# Designing a minibinder against a Class I SAM-dependent methyltransferase

The target is a Class I SAM-dependent methyltransferase from Cyanophyceae.

Target sequence: MSILDLGCGNGSFSHIIAQAGYEVTGVDDSPSGIKFAQQTYSNCQFIQESIYDISPEKLGKKFDIIVAIDVIEHLFYPKELAKVAKKCLNSDGYLIVTTPYHGYWKNLALSIMGKWDQHLTVLWDGGHIKFFSIATLTELLKSQGFSNINFKFAGRLPFLWKDMICYSHI

Starting binder: MDDLLDFLEAYGDENEPEFIEFAILYLIERASSERYSPEQRERLKDVIRKFARKKGFEELIKFLDQ

A model of the two together, with the target as the first chain:
């Protein structure tokens, strides 16, 4: 089975997936991250490219699984992530997206606790600029032709979760 | 550390092999994080080992010691 690691950074997760027996391609637009990954890990293919510019033709293949871990919250054009994933997935393939969770009660708690300044990452160049809820991530994925959308959440208190993990199929 | 333990708990009732495998591989990568003390890292590894055995993914445990 083949996996595309979108936003692979320095390649550490790609390497672990490849050790588990998957054929892995990592893509990231960071020159230093890709250089490190290529020099450090020989069991994966790493390509320096913007996620906005990849295609099955450039990658030379489609993939059974695409993972995008903590990527979508940084994108000006998050719909393009879903479009690229759909183009690059084999039939019966699926996409895993992870991103911070947002919802009514979580956002109210952030307000009461005075935590918005830390949460919004305004002093971090390249920080979080999109704040997805279950509804908005679901709508984005459905609008691009994904179905069978399932969520897992990290956090013990319902509706105050820290992160969500979204599985979806084409 | 508590975030990663909560992450694993979210998969406690999960039965889909690919979702379980993703969770285990993700946690294996996170266990090598610089932010953990040696004691925290070993505790996290022990929790991952127990989960992997319980879910039938014992073959992945060998990657915790790299």
């Amino acid at each position: 089975m083949s996996i595309l690691d979108l936003g692979c950074g320095n390649g550490s997760f790609s390497h672990i997936i490849a050790q588990a027996g998957y054929e892995v391609t990592g893509v990231d637009d960071s020159p230093s991250g890709i250089k490190f990954a290529q020099q450090t890990y020989s069991n994966c293919q790493f390509i320096q490219e913007s996620i906005y510019d990849i295609s099955p033709e450039k990658l030379g293949k489609k993939f059974d699984i695409i993972v995008a871990i903590d990527v979508i919250e940084h994108l000006f054009y998050p719909k393009e992530l879903a479009k690229v994933a759909k183009k690059c997935l084999n039939s019966d393939g699926y996409l895993i997206v992870t991103t911070p969770y947002h919802g009514y009660w979580k956002n109210l708690a952030l307000s009461i606790m005075g935590k918005w300044d830390q949460h919004l990452t305004v002093l971090w160049d390249g920080g979080h600029i999109k704040f997805f809820s279950i509804a908005t991530l679901t709508e984005l994925l459905k609008s691009q032709g994904f179905s069978n959308i399932n969520f897992k959440f990290a956090g013990r208190l319902p509706f105050l979760w820290k992160d969500m993990i979204c599985y979806s199929h084409i | 550390m508590d975030d990663l333990l909560d992450f694993l708990e979210a998969y406690g009732d999960e039965n889909e092999p690919e979702f379980i495998e993703f969770a285990i591989l993700y946690l294996i990568e996170r266990a090598s994080s610089e932010r953990y003390s040696p004691e925290q890292r070993e505790r996290l590894k022990d929790v991952i080992r127990k989960f992997a055995r319980k879910k039938g993914f014992e073959e992945l445990i060998k990657f915790l010691d790299q």

Every structure and binding outcome here is a computed prediction rather than a measurement.

## Where helix 2 meets the target's strands

The first candidate mutates phenylalanine 19 to proline in the binder's helix 2, and it scores below the starting design. Phe19 rests against Tyr167 on a target strand, whereas the proline version cannot be placed on the target with confidence. Proline removes the aromatic ring and lacks the backbone NH used in helical hydrogen bonds, and either could matter. The starting design remains the running best.

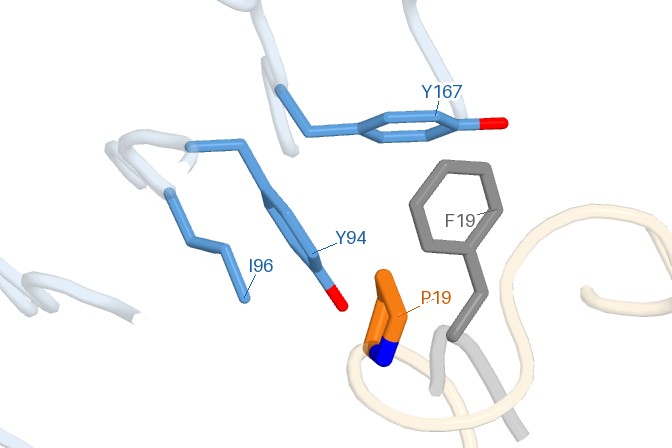
Phenylalanine 19 to proline, with the old side chain in gray, the new one in orange, and target residues Tyr94, Ile96 and Tyr167 in blue. The close-ups each come from a single predicted structure, whose polar contacts are dashed; the text follows the consensus of the predictions, so the two can differ.

Next come two mutations together: phenylalanine 7 to isoleucine in helix 1, and glutamate 18 to isoleucine in helix 2. By the model, this candidate is far more likely to bind. Position 7 gives up the target's Ile165 and now only grazes Ala154. Position 18 leaves the target's Tyr94 for Tyr22 and Ile65, greasy neighbors that plausibly suit isoleucine better than a charged side chain.

Elsewhere, binder Ala10 meets target Ala154, binder Asp13 forms a salt bridge with target Lys152, and binder Phe22 trades the target's Phe13, Ile69 and Ile96 for Ile3. Neither mutation can take the credit alone, and both carry forward.

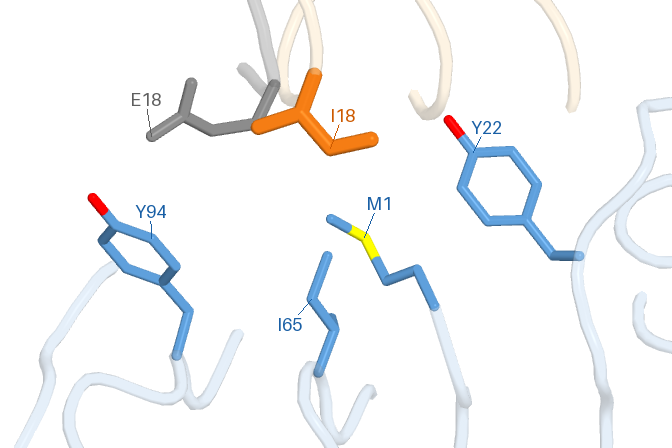
Glutamate 18 to isoleucine, with the target's Met1, Tyr22, Ile65 and Tyr94.

On this new background, phenylalanine 19 to proline is tried again and scores far below the running best. The ring it removes lies against both Tyr94 and Tyr167 of the target, and once more no reliable binding arrangement emerges.

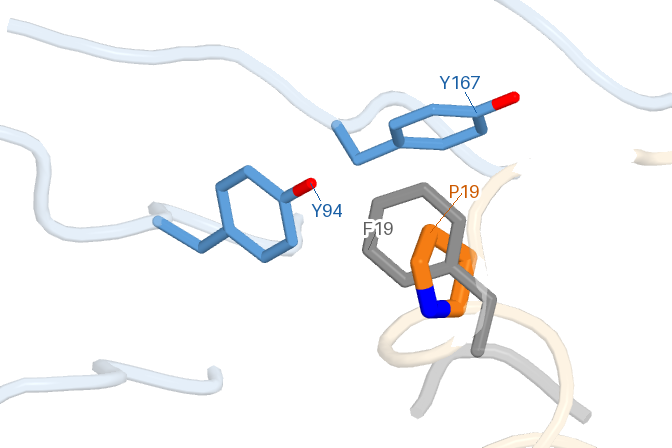
Phenylalanine 19 to proline, beside the target's Tyr94 and Tyr167.

## The middle of helix 2

Mutating phenylalanine 22 to leucine gives what is expected to be a stronger binder. The phenylalanine touches the target's Ile3, Ile17, Tyr22, Ile65 and Val67, of which leucine keeps only Ile17 and Ile65. Its neighbors gain, however: binder Ile18, Phe19 and Leu25 now reach target Met1, Ile96 and Ile17, respectively. A less bulky hydrophobic residue may let the whole helix settle more snugly. Leu22 joins the running best.

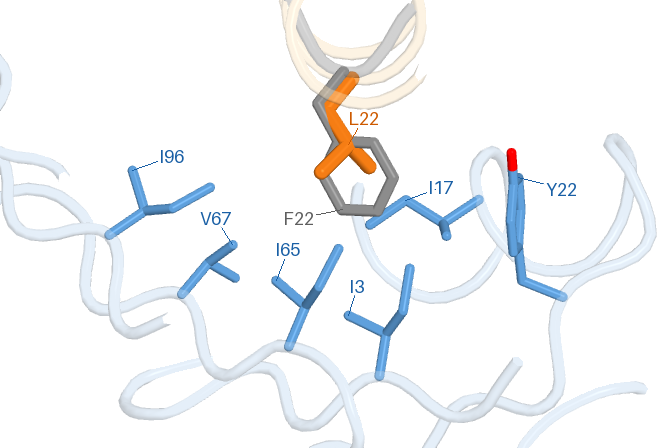
Phenylalanine 22 to leucine, among the target's Ile3, Ile17, Tyr22, Ile65, Val67 and Ile96.

One position earlier, glutamate 21 to phenylalanine makes binding much less likely, by the model. Glu21 lies against the target's Tyr22 and hydrogen bonds to it, while the mutant has no dependable placement. A phenylalanine ring cannot supply that hydrogen bond, which suggests that this spot needs a polar partner.

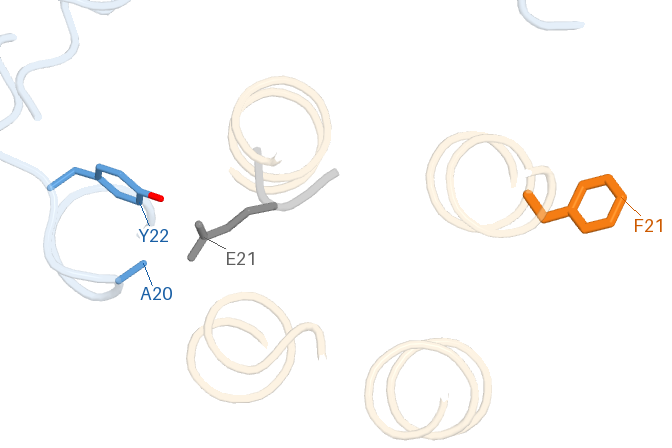
Glutamate 21 to phenylalanine, overlaid on the earlier design's pose near the target's Ala20 and Tyr22.

## Helix 1 and the strand surface

A candidate combining tyrosine 11 to phenylalanine with phenylalanine 19 to proline scores far below the running best. Without its hydroxyl, position 11 in helix 1 stays against the target's Lys152 and Ile165 but loses both its hydrogen bond and its packing with Tyr167. Pro19 still touches that tyrosine but lets go of the target's Tyr94 and Ile96.

Binder Glu14 picks up a hydrogen bond to target Tyr167, while binder Ile18 loses target Tyr22. Since the proline is unfavorable by itself in earlier candidates, the cost of removing the hydroxyl is unclear.

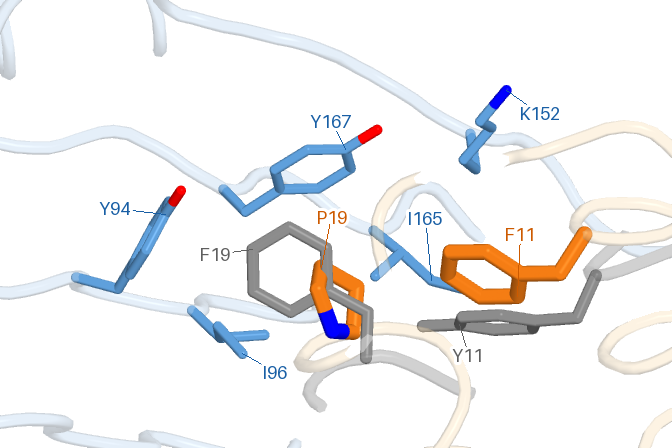
Tyrosine 11 to phenylalanine and phenylalanine 19 to proline, with the target's Tyr94, Ile96, Lys152, Ile165 and Tyr167.

With alanine 10 to lysine, also in helix 1, the design is expected to be a much weaker binder. Alanine's methyl group sits against the target's Ala154, but lysine finds no lasting partner. Binder Asp6 loses its salt bridge to target Lys162, and binder Ile28 and Phe63 both lose target Ile16. A long, positive side chain probably fits poorly at this close approach, on a surface that already carries lysines.

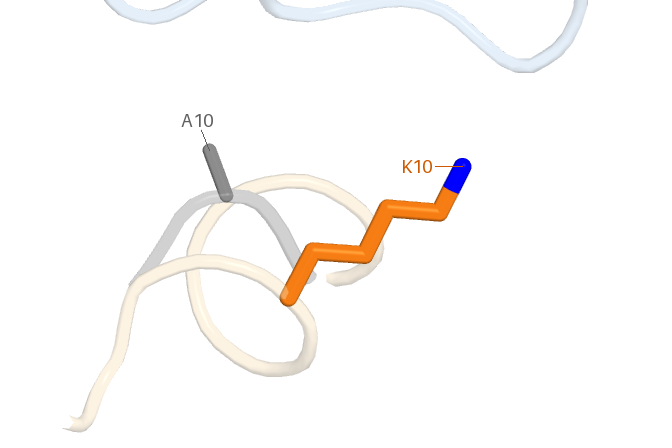
Alanine 10 to lysine, with the old binder overlaid on the new pose and no target residue near enough to draw.

## The rim and beyond

Serine 33 to valine, farther along helix 2, scores about level with the running best and is not kept. Serine has no consistent contact with the target, and valine only brushes the target's Ser12. The links from binder Asp6 to target Lys162 and from binder Leu25 to target Ile17 also disappear, so neither seems essential.

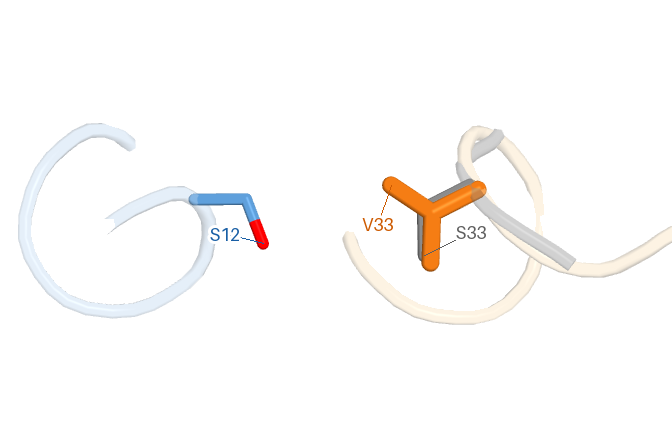
Serine 33 to valine, near the target's Ser12.

In helix 4, phenylalanine 63 to leucine leaves the design about as likely to bind, by the model. The ring covers Ile16, Gln19 and Ala20 on the target's helix, while leucine reaches only Gln19. The extra coverage apparently adds little, though the running best retains Phe63.

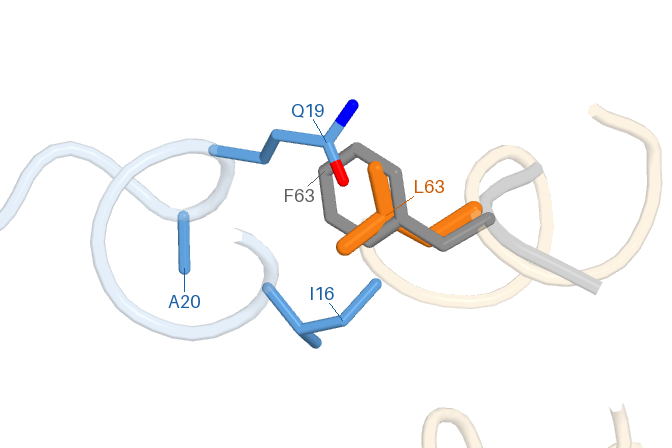
Phenylalanine 63 to leucine, with the target's Ile16, Gln19 and Ala20.

Lysine 50 to glutamate reverses a charge in helix 3, and the candidate scores about the same as the running best. Neither side chain makes sustained contact with the target, which likely explains the indifference. Lys50 stays.

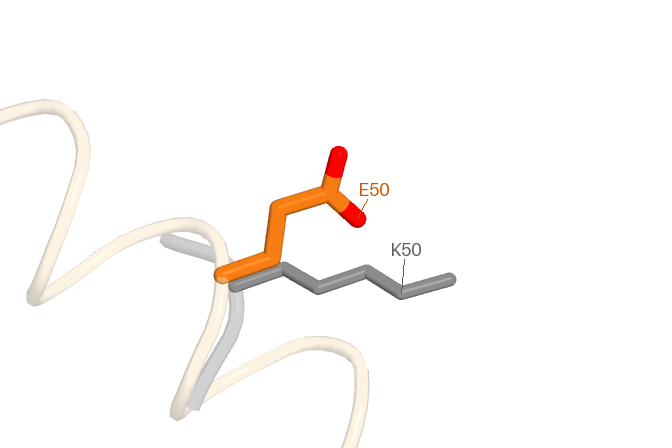
Lysine 50 to glutamate, with no target residue close enough to show.

## The hydrophobic face of helix 2

Changing leucine 22 to valine is expected to give a weaker binder. Where leucine meets the target's Ile17 and Ile65, valine merely skims the target's Phe13. Valine seems too short to fill the space, and its branching near the backbone is also less suited to a helix.

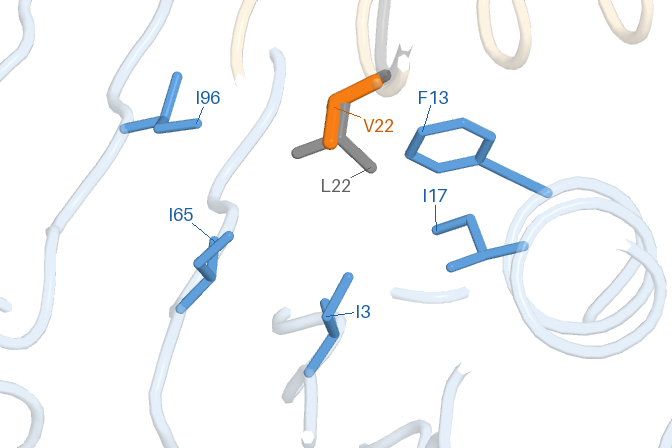
Leucine 22 to valine, among the target's Ile3, Phe13, Ile17, Ile65 and Ile96.

Another candidate pairs leucine 22 to phenylalanine with phenylalanine 63 to tyrosine, and it scores below the running best. Phe22 regains the target's Ile3, Tyr22 and Val67, but binder Leu25 loses target Ile17. Tyr63 hydrogen bonds to the backbone of the target's Gln19 while giving up Ile16 and Ala20. The earlier preference for leucine over phenylalanine at position 22 could account for the drop, so the tyrosine's effect is uncertain.

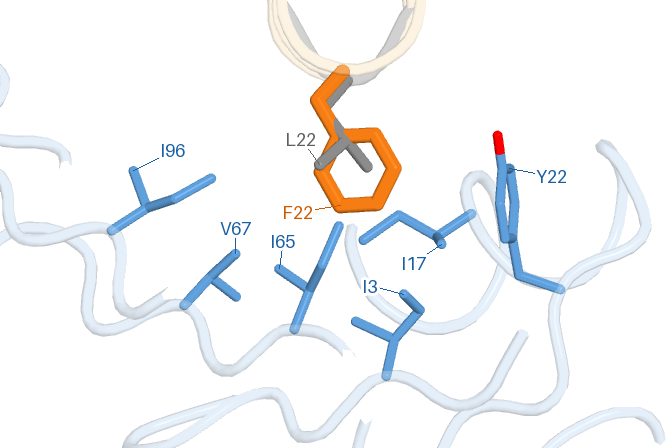
Leucine 22 to phenylalanine, with the target's Ile3, Ile17, Tyr22, Ile65, Val67 and Ile96.

Together, isoleucine 18 to threonine and leucine 25 to methionine make the design far less likely to bind, by the model. In the running best, Ile18 nestles against the target's Met1, Tyr22 and Ile65, and Leu25 against its Ile16, Ile17 and Ala20. The mutant yields no trustworthy complex. Threonine is smaller and more polar than isoleucine, and methionine is more flexible than leucine, so either might loosen this hydrophobic face.

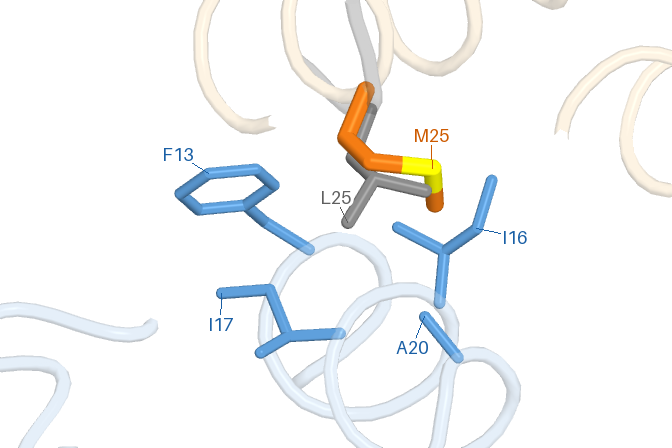
Leucine 25 to methionine, overlaid on the earlier design's pose beside the target's Phe13, Ile16, Ile17 and Ala20.

## The connecting loop and its flanking helices

Glutamate 14 to glycine, in the loop between helices 1 and 2, scores below the running best. Glutamate lies along the target's Lys152 and forms a salt bridge with it. Glycine hardly reaches that lysine, and binder Tyr11 loses touch with it too. The missing charge pair and a floppier loop are both plausible causes.

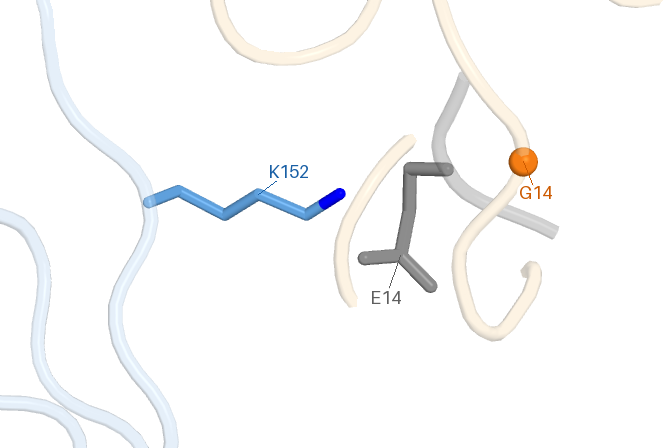
Glutamate 14 to glycine, beside the target's Lys152.

The candidate carrying aspartate 6 to asparagine and leucine 22 to methionine is expected to be a far weaker binder. In helix 1, neutral Asn6 remains against the target's Ala154 and Gly155 but cannot keep the salt bridge to Lys162. Met22 touches the target's Ile3 instead of Ile17 and Ile65.

The binder shifts, and its Tyr11 parts from the target's Lys152 and Tyr167, hydrogen bond included. The Val33 candidate loses the same salt bridge at no evident cost, which casts suspicion on the methionine, but neither mutation is tested alone.

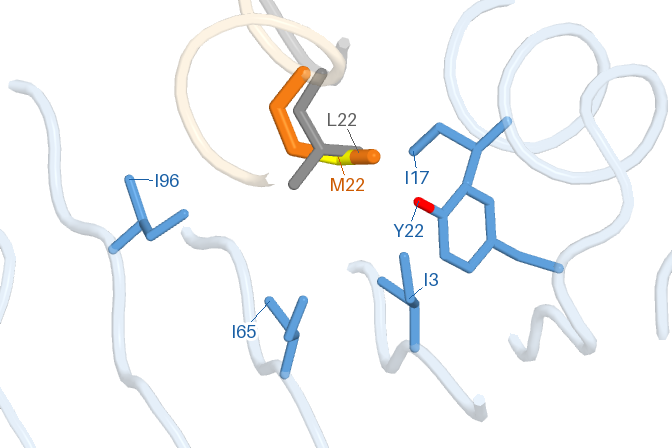
Leucine 22 to methionine, among the target's Ile3, Ile17, Tyr22, Ile65 and Ile96.

Combining isoleucine 18 to proline with lysine 55 to arginine produces a candidate that scores far below the running best. Pro18 keeps none of isoleucine's contacts with the target's Met1, Tyr22 and Ile65, and binder Tyr11 again separates from target Lys152 and Tyr167. Position 55, in helix 3, has no stable target contact with either side chain. That makes proline the likelier cause, although the pair cannot prove it.

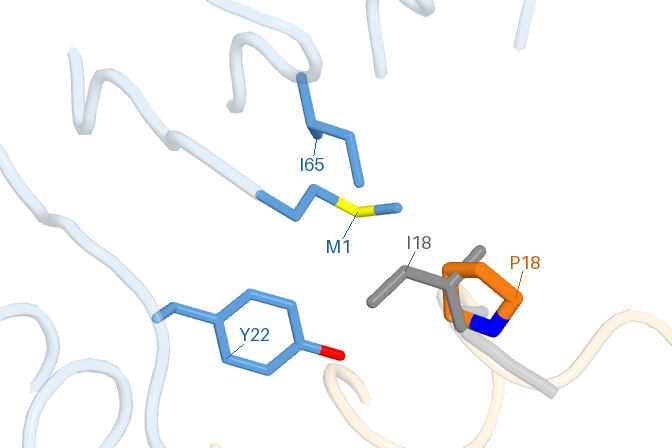
Isoleucine 18 to proline, with the target's Met1, Tyr22 and Ile65.

## The whole interface

The best design overall carries phenylalanine 7 to isoleucine, glutamate 18 to isoleucine and phenylalanine 22 to leucine. It is expected to be a much stronger binder than the starting design, and its interface is predicted with confidence.

Final binder: MDDLLDILEAYGDENEPIFIELAILYLIERASSERYSPEQRERLKDVIRKFARKKGFEELIKFLDQ

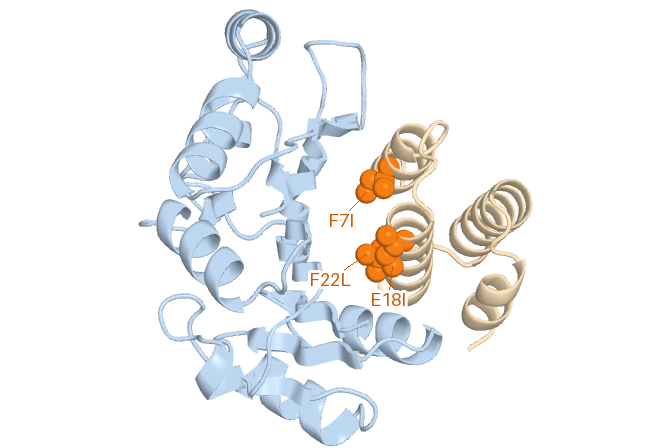
The final complex, with the target in pale blue, the binder in pale orange, and the side chains that differ from the start as orange spheres.

For this target, the predictions favor a hydrophobic face on binder helix 2, built from Ile18, Phe19, Leu22 and Leu25. Fit appears to matter more than bulk at position 22, where leucine outranks both the larger phenylalanine and the smaller valine.

Around that face, they favor a small side chain at binder position 10, an acidic one at 14 to pair with target Lys152, and a hydrogen-bonding one at 21 for target Tyr22. Binder Tyr11 looks worth keeping against target Tyr167, though it is never mutated alone. Positions 33, 50 and 63 tolerate the single mutations tried.

The changes to avoid, by the model, are proline at 19, lysine at 10, glycine at 14 and phenylalanine at 21. Proline or threonine at 18 and methionine at 22 or 25 are also suspect, though the evidence comes only from paired mutations.